# Nanobody edits against an Empedobacter lipocalin-like protein

The nanobody covered an exposed β-strand and the neighbouring loops of a lipocalin-like domain-containing protein from Empedobacter, a surface of tyrosines, charged side chains and a few nonpolar ones. The structures and binding effects described here, however plausible, were computed and not measured.

Target sequence: MVLGSFVVTNAQTESETLNWLQENKPTLDHVNCQAYNLYGDYFEITDDYVKLYNDEKQYCKIYWKDVTKVTTEDNFFYLISNKKVDDKNVQLKMLITNTPARESFVNALRHMVDLKTTIAKSKLF

Starting nanobody: QVQLVESGGGLVQPGGSLRLSCAASGIISRLDTVGWYRQAPGKQRELVARSTSDGSTDYADSVKGRFTISRDNDKSTVYLQMNSLKPEDTAVYYCNIQFIVADGDILLNSWGQGTQVTVSS

This is the structural model for those sequences.
């Protein structure tokens, strides 16, 4: 496993970014879903969504296409969806205490969001 | 927030009947899997009856033919009809409701606070 920095360039593909995120999941100290304080034992990252789930068959799933922003606060960072429950955005709150690892993870998340939400994708006319 | 309200427990003679209810309120798109569990003093909590969204039901062997789980999806309510009650049915009964919000993106699980059923010998 390569625990290196993630530097965004125009050459990085969706697959490269996804692979980096999957390989670097172990740097996450905690993940929860803020709308319901759902703790996840498992964190799944796919080309369509991220999913936090547990052994009690609870889950919180956020599709990349629905992500509006990635924000940071201290050692925490947030993947924020346009979906709402009780007038609050569904979001993941993530913790990485190692600063270079956190910055790289945030950069990779933002790049994935950019790739999934822009009209620059060749699927659109 | 989703809130659960349980009712219907009480004291009953052997051979009697009770009907338990568990109503969920709040922002819920739909119910998914629902169930009733029970716990007698000194014992582990056990499944009594379960109903899945596809209409399947599952019962503990000790209650088959005597208990019936049902649901009213429009009222977000789950029922347990308990007939031919025996002293060994004495326990605290808990409902468990899995419900879906945010158009299917979130699945949550909630437990009721429990209702006492006592079957006097």
């Amino acid at each position: 496993m390569v625990l290196g920095s993630f530097v965004v360039t125009n050459a990085q593909t969706e697959s490269e970014t996804l692979n980096w995120l999957q390989e670097n999941k172990p740097t996450l100290d905690h993940v929860n879903c803020q709308a319901y304080n759902l703790y996840g034992d498992y964190f799944e990252i796919t080309d369509d969504y991220v999913k936090l789930y547990n052994d009690e068959k609870q889950y919180c799933k956020i599709y990349w296409k629905d992500v509006t922003k990635v924000t940071t606060e201290d050692n925490f960072f947030y993947l924020i969806s346009n979906k709402k429950v009780d007038d609050k955005n569904v979001q993941l709150k993530m913790l990485i205490t190692n600063t270079p690892a956190r910055e790289s993870f945030v950069n990779a998340l933002r790049h994935m969001v950019d790739l999934k939400t822009t009209i620059a994708k060749s699927k659109l006319f | 927030q989703v809130q659960l309200v349980e009712s219907g427990g009480g004291l009953v003679q052997p051979g009697g009947s009770l009907r338990l209810s568990c109503a969920a309120s709040g922002i819920i798109s739909r119910l998914d899997t629902v169930g009733w569990y029970r716990q007698a003093p000194g014992k582990q909590r056990e499944l009594v009856a379960r109903s899945t969204s596809d209409g399947s039901t599952d019962y503990a062997d000790s209650v088959k033919g005597r208990f019936t789980i049902s649901r009213d999806n429009d009222k977000s309510t789950v029922y347990l009809q308990m007939n031919s009650l025996k002293p060994e049915d004495t326990a605290v009964y808990y409902c468990n409701i899995q419900f879906i919000v945010a158009d299917g993106d979130i699945l949550l699980n909630s437990w009721g606070q429990g209702t006492q059923v006592t079957v006097s010998s």

Numbering runs sequentially along each chain, without an antibody scheme. The binder's CDR3 loop made most of the starting contacts, pairing its backbone with the target strand at Tyr59 and Lys61. Each mutant was built on and compared with the template, meaning the best design up to that point.

## p.Asp105Ser + p.Leu108Gly

Binder Asp105 paired with the backbone of target Lys61, lay against Tyr63 and formed a salt bridge with Lys83, despite the like charge of Asp66 nearby. Binder Leu108 rested on target Tyr36. The edits left the nanobody a much weaker predicted binder, with no reliable pose. Losing the charge, the nonpolar contact or some loop rigidity could each have contributed.

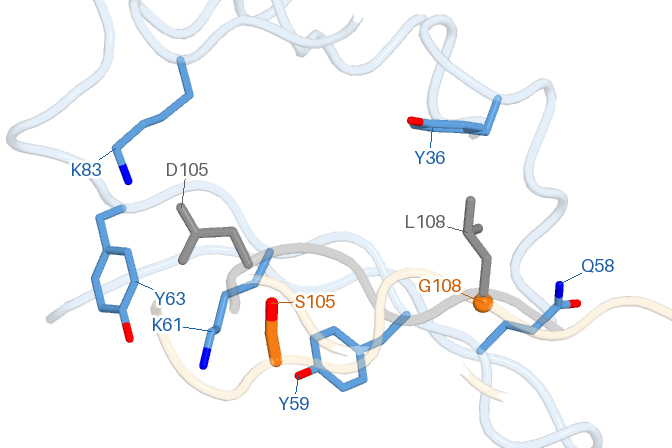
p.Asp105Ser + p.Leu108Gly overlaid on the earlier pose near target Tyr36, Lys61, Tyr63 and Lys83, with old side chains gray, new ones orange and target residues blue. Only one of the repeated predictions is pictured each time, with dashes for its possible hydrogen bonds; the text goes by what most predictions agree on, which may be fewer bonds.

## p.Leu107Thr

Binder Leu107 lay against target Tyr59 and paired with its backbone. When this mutant was assessed, its predicted binding was far weaker than the template's. No dependable pose emerged to explain why, although threonine's branch next to the backbone may have fitted poorly.

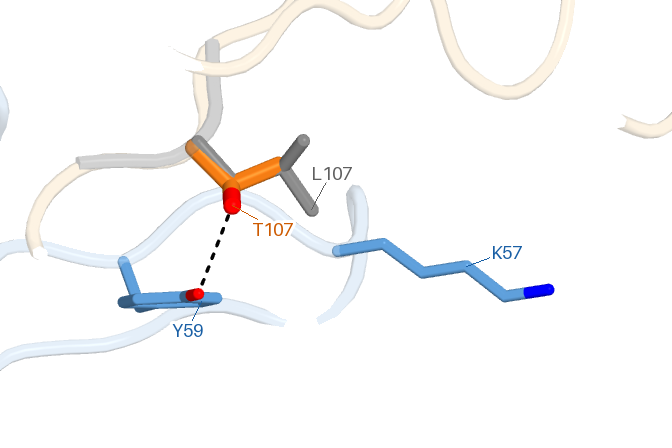
p.Leu107Thr with target Lys57 and Tyr59.

## p.Val101Ala + p.Ile106Val

Binder Val101 touched target Tyr36, and binder Ile106 nestled among target Tyr36, Cys60 and Val90. For this mutant, predicted binding deteriorated sharply, and its placement became uncertain. Both edits removed carbon from one hydrophobic patch, plausibly leaving it underfilled, but their effects could not be separated.

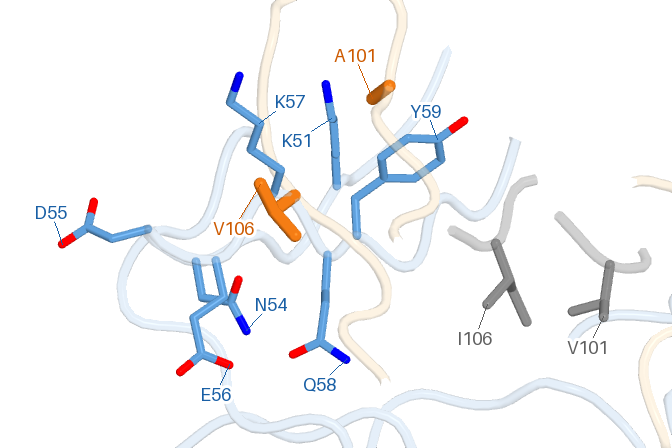
p.Val101Ala + p.Ile106Val overlaid on the earlier pose, with target Lys51 and Asn54 through Tyr59.

## p.Ala102Trp

Binder Ala102 only grazed target Lys83 and Val85. Tryptophan made the nanobody a weaker binder in the prediction. It lay against target Lys83 and hydrogen-bonded to the Lys84 backbone, while binder Gln98 gained a bond to the target Lys57 backbone. These added contacts did not account for the decline.

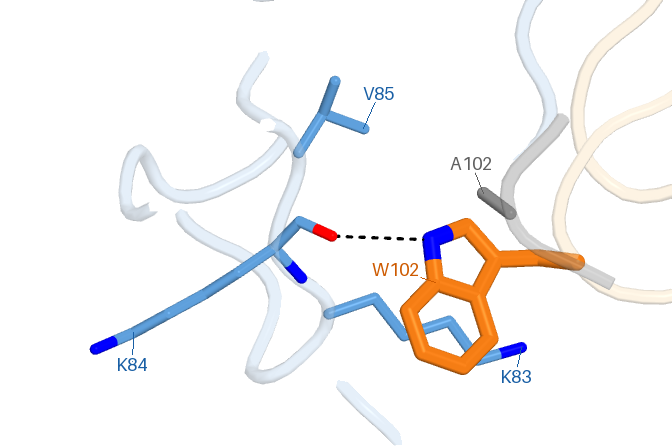
p.Ala102Trp with target Lys83, Lys84 and Val85.

## p.Leu108Asp + p.Asn109Leu

Binder Leu108 leaned on target Tyr36, and binder Asn109 on target Gln58. The mutant's computed binding fell far below the template's, with no trustworthy pose. A carboxylate would be a poor partner for an aromatic face, though the loss of asparagine's polar group may also have mattered.

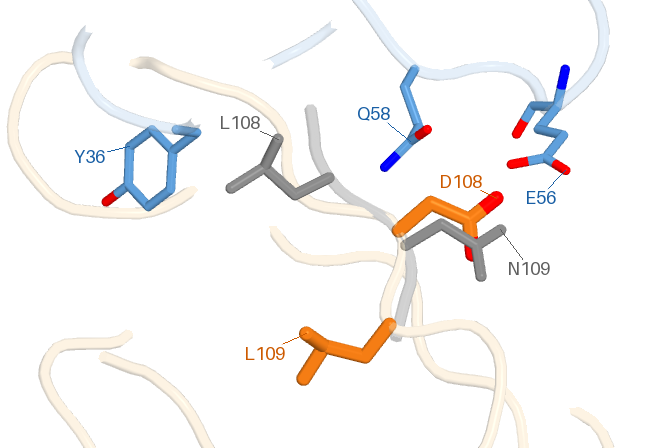
p.Leu108Asp + p.Asn109Leu overlaid on the earlier pose, with target Tyr36, Glu56 and Gln58.

## p.Leu107Lys

Binder Leu107 met target Tyr59 through both side chain and backbone. With lysine, predicted binding improved, and this mutant became the template. Lys107 kept those contacts and reached target Lys57. Binder Gln98 also settled against target Lys57, while binder Ile27 left target Asp86. Lysine's long, unbranched stem probably covered the strand while keeping its charge in water.

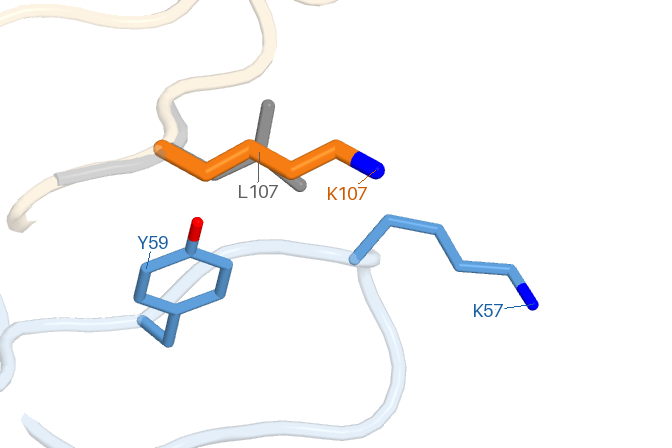
p.Leu107Lys with target Lys57 and Tyr59.

## p.Asn109Phe

In the new template, binder Asn109 touched target Gln58 and hydrogen-bonded to the Glu56 backbone. The edit left a binder expected to be weaker. Phe109 lay against both residues without that bond. Binder Leu108 gained target Leu38, but binder Gln98 lost target Lys57. This polar spot seemed to suit an amide better than a nonpolar ring.

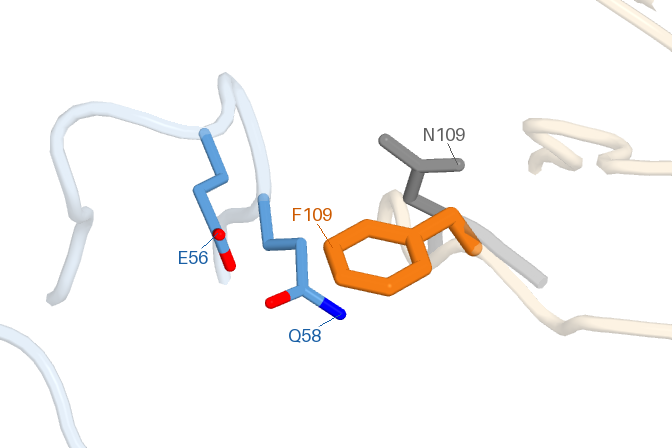
p.Asn109Phe with target Glu56 and Gln58.

## p.Lys107Ser

Binder Lys107 stretched across target Lys57 and Tyr59. The serine mutant's modelled binding was weaker than the template's. Ser107 kept the Tyr59 contacts, and both it and binder Gln98 hydrogen-bonded to the target Lys57 backbone, while binder Asn109 lost its bond to target Glu56. The new bonds apparently did not make up for the long side chain.

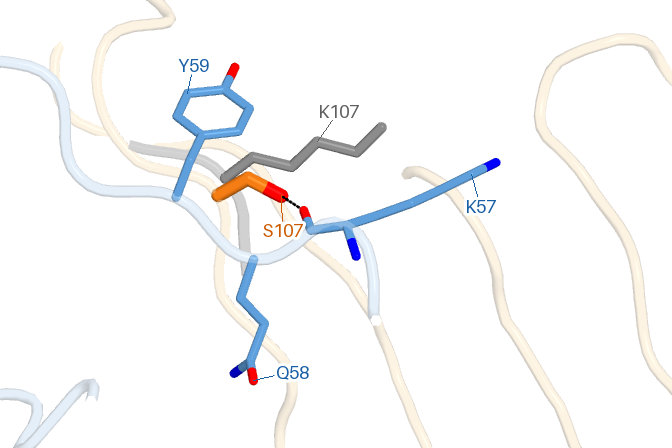
p.Lys107Ser with target Lys57, Gln58 and Tyr59.

## p.Ile100Tyr

Binder Ile100 made only glancing contact with target Tyr59. For the tyrosine mutant, predicted binding strengthened, and the edit joined Lys107 in the template. Tyr100 settled against target Tyr59, probably because its broad ring bridged a gap that isoleucine had left.

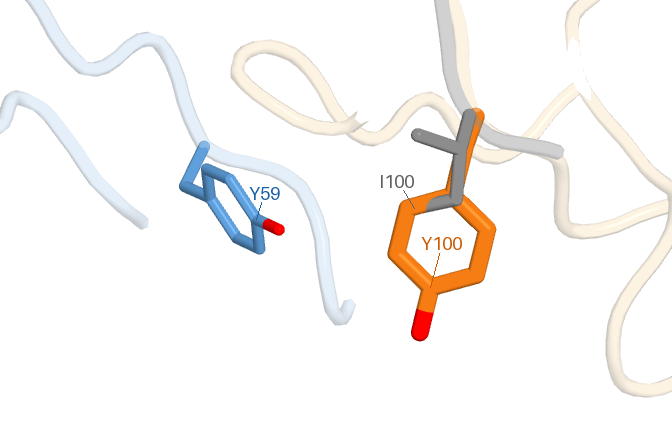
p.Ile100Tyr with target Tyr59.

## p.Ile106His

Binder Ile106 occupied the patch formed by target Tyr36, Cys60 and Val90. Histidine left the nanobody a far weaker predicted binder, without a credible pose. Burying its polar ring nitrogens on this oily surface was probably costly.

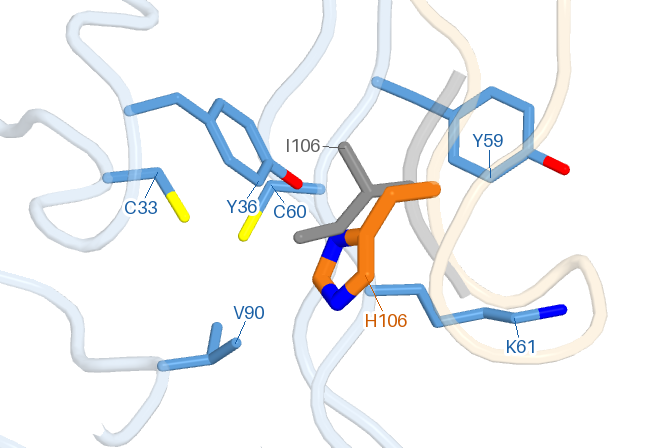
p.Ile106His with target Cys33, Tyr36, Cys60 and Val90.

## p.Ile106Gln

Glutamine replaced the same binder isoleucine, which touched target Tyr36, Cys60 and Val90. Computed binding was much weaker than the template's, and no pose could be trusted. Although flexible, glutamine would presumably have had to shed water from its amide with little in return.

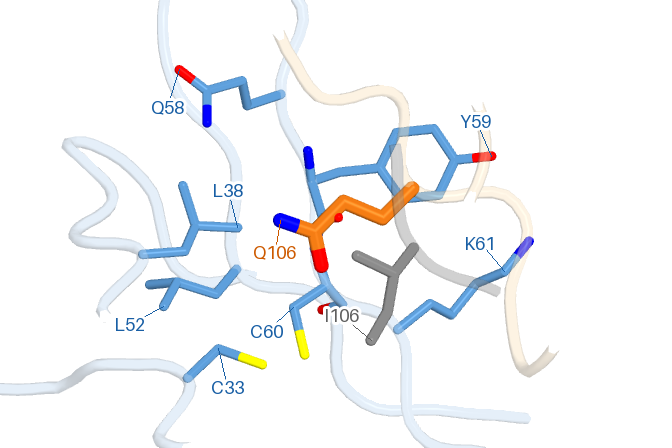
p.Ile106Gln overlaid on the earlier pose, with target Cys33, Leu38, Tyr59 and Cys60.

## p.Ile106Phe

Phenylalanine took the place of binder Ile106 against target Tyr36, Cys60 and Val90. Predicted binding deteriorated, though less than with the polar replacements. Phe106 kept those partners and added target Cys33. Its nonpolar character probably preserved the pose, while its larger, flat shape fitted less well.

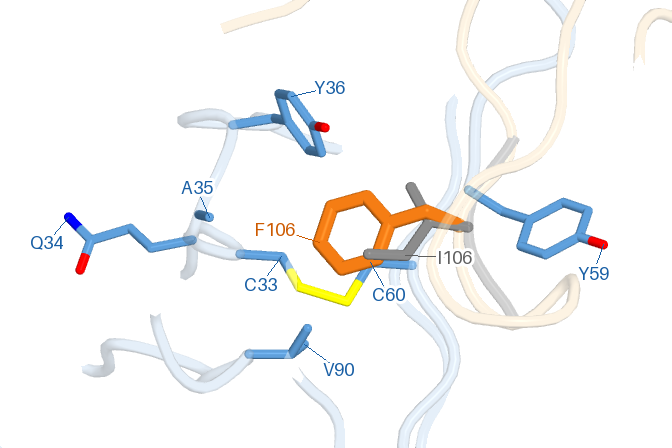
p.Ile106Phe with target Cys33, Tyr36, Cys60 and Val90.

## p.Tyr100Ser + p.Ile106Phe

Binder Tyr100 rested on target Tyr59, and binder Ile106 on target Tyr36, Cys60 and Val90. Together the edits left a much weaker binder in the model. Ser100 made no lasting target contact, while Phe106 spread onto target Cys33, Gln34 and Leu38. Binder Val101 gained target Val85, and binder Gln98 lost target Lys57. The drop exceeded that for Phe106 alone, suggesting that the Tyr100 ring mattered.

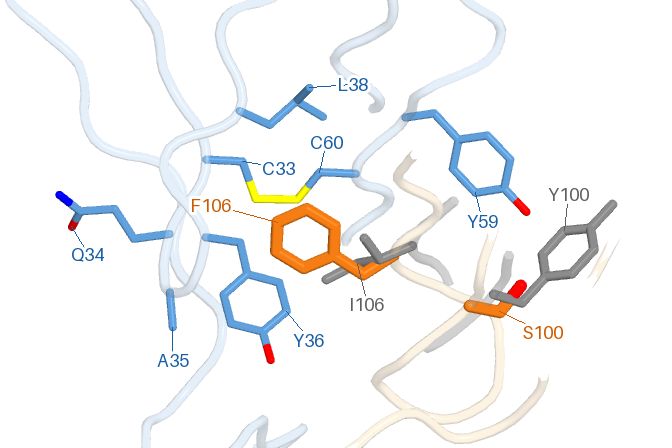
p.Tyr100Ser + p.Ile106Phe with target Cys33, Tyr36, Leu38, Tyr59 and Cys60.

## p.Gln98Trp + p.Gly104Asp

Binder Gln98 touched target Lys57, and the backbone of binder Gly104 hydrogen-bonded to target Tyr59. This mutant's predicted binding was stronger than the template's, so both edits were carried forward. Trp98 covered target Lys57 and Gln58, and Asp104 kept the backbone bond. Binder Val101 reached target Val85 and binder Asp103 formed a salt bridge with target Lys83, while binder Asn109 lost its bond to target Glu56. Broader packing or extra negative charge near the lysines could have helped, but neither edit was tested alone.

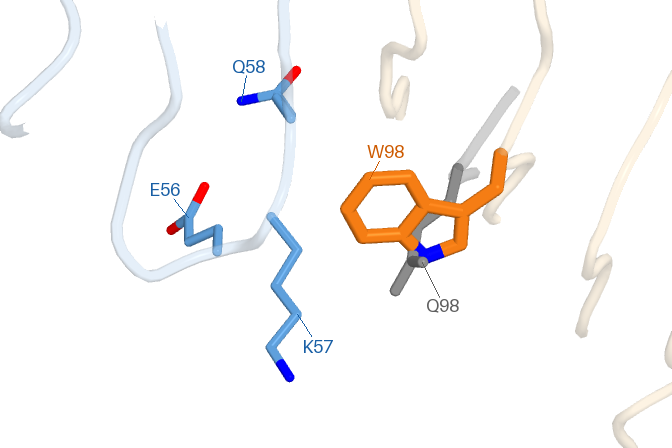
p.Gln98Trp with target Glu56, Lys57 and Gln58.

## p.Leu108Phe

Binder Leu108 sat against target Tyr36. With phenylalanine, modelled binding worsened greatly, and the pose became unreliable. The ring may have been too bulky or rigid for the space beside the tyrosine, though there were no dependable contacts to confirm this.

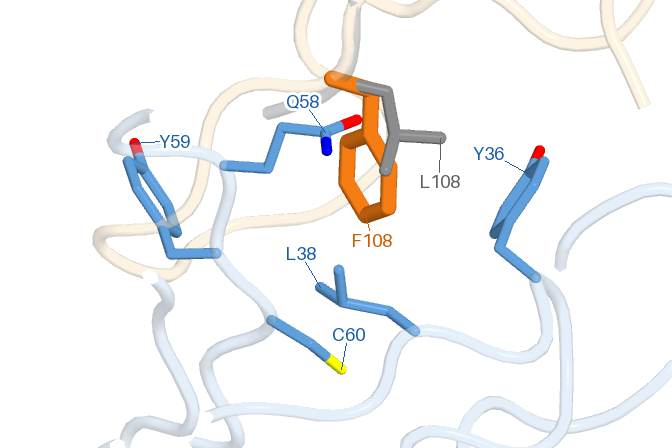
p.Leu108Phe overlaid on the earlier pose, with target Tyr36, Leu38 and Gln58.

## p.Asp105Tyr

Binder Asp105 paired with the target Lys61 backbone, touched Tyr63 and bridged to Lys83, close to the negative Asp66. The edit left an about equally good predicted binder, and the template stayed unchanged. Tyr105 kept the backbone pairing, lay against target Lys61, Ile62, Tyr63, Asp66 and Lys83, and hydrogen-bonded to Asp66. Binder Asp104 gained a salt bridge with target Lys61, plus packing and a hydrogen bond with Tyr63. These gains and the relief of repulsion seemingly offset the lost Lys83 bridge.

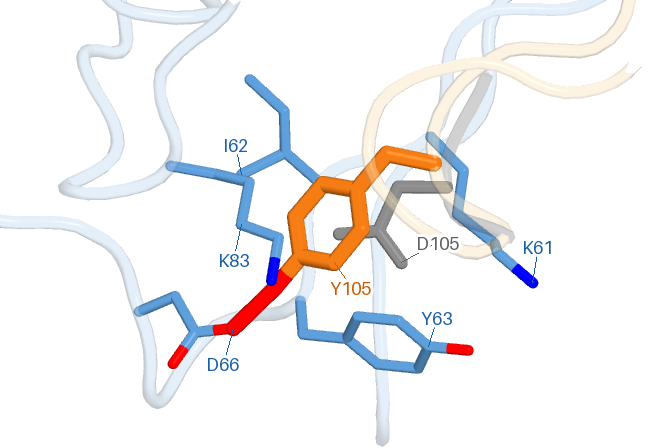
p.Asp105Tyr with target Lys61, Ile62, Tyr63, Asp66 and Lys83.

## p.Ile106Arg + p.Lys107Glu

Binder Ile106 sat among target Tyr36, Cys60 and Val90, while binder Lys107 now contacted only target Tyr59. The mutant's computed binding was far weaker than the template's, with no convincing pose. A charge in the hydrophobic patch would be consistent with the other polar replacements at 106, but the glutamate's share remained unknown.

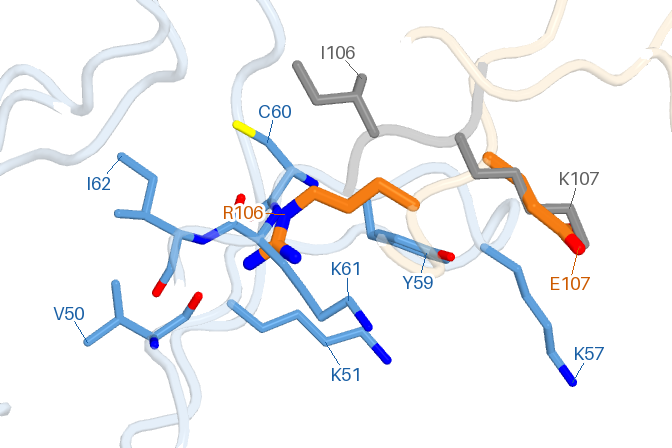
p.Ile106Arg + p.Lys107Glu overlaid on the earlier pose, with target Lys57, Tyr59, Cys60 and Lys61.

## The resulting design and the target's preferences

The best design carried p.Gln98Trp + p.Ile100Tyr + p.Gly104Asp + p.Leu107Lys. It had a confidently modelled interface and was predicted to bind far better than the starting nanobody.

Final nanobody: QVQLVESGGGLVQPGGSLRLSCAASGIISRLDTVGWYRQAPGKQRELVARSTSDGSTDYADSVKGRFTISRDNDKSTVYLQMNSLKPEDTAVYYCNIWFYVADDDIKLNSWGQGTQVTVSS

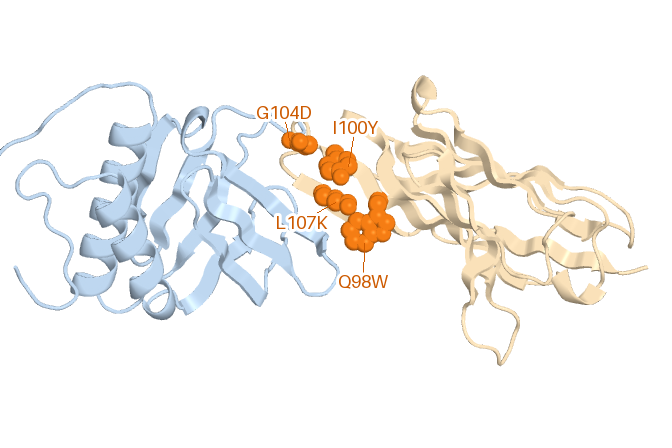
The whole final complex, with the target pale blue, the binder pale orange and side chains that differ from the start as orange spheres.

The predictions favored a CDR3 whose backbone at 105 and 107 paired with target Lys61 and Tyr59, anchored by aliphatic side chains: Ile106 on target Tyr36, Cys60 and Val90, with Val101 and Leu108 also on Tyr36.

Around that core, they favored long, unbranched lysine at binder 107 and tyrosine at 100, although the latter's contact with target Tyr59 was not evident in the final model. Trp98, over target Lys57 and Gln58, and Asp104 were supported only as a pair. Binder Asp103 and Asp105 complemented target Lys83, though tyrosine served about equally at 105, and polar Asn109 suited target Gln58.

The predictions argued most strongly against polar side chains at binder 106, threonine at 107 and phenylalanine at 108. They also disfavored large rings at 102, 106 and 109, even where these added contacts, and serine at 100 or 107.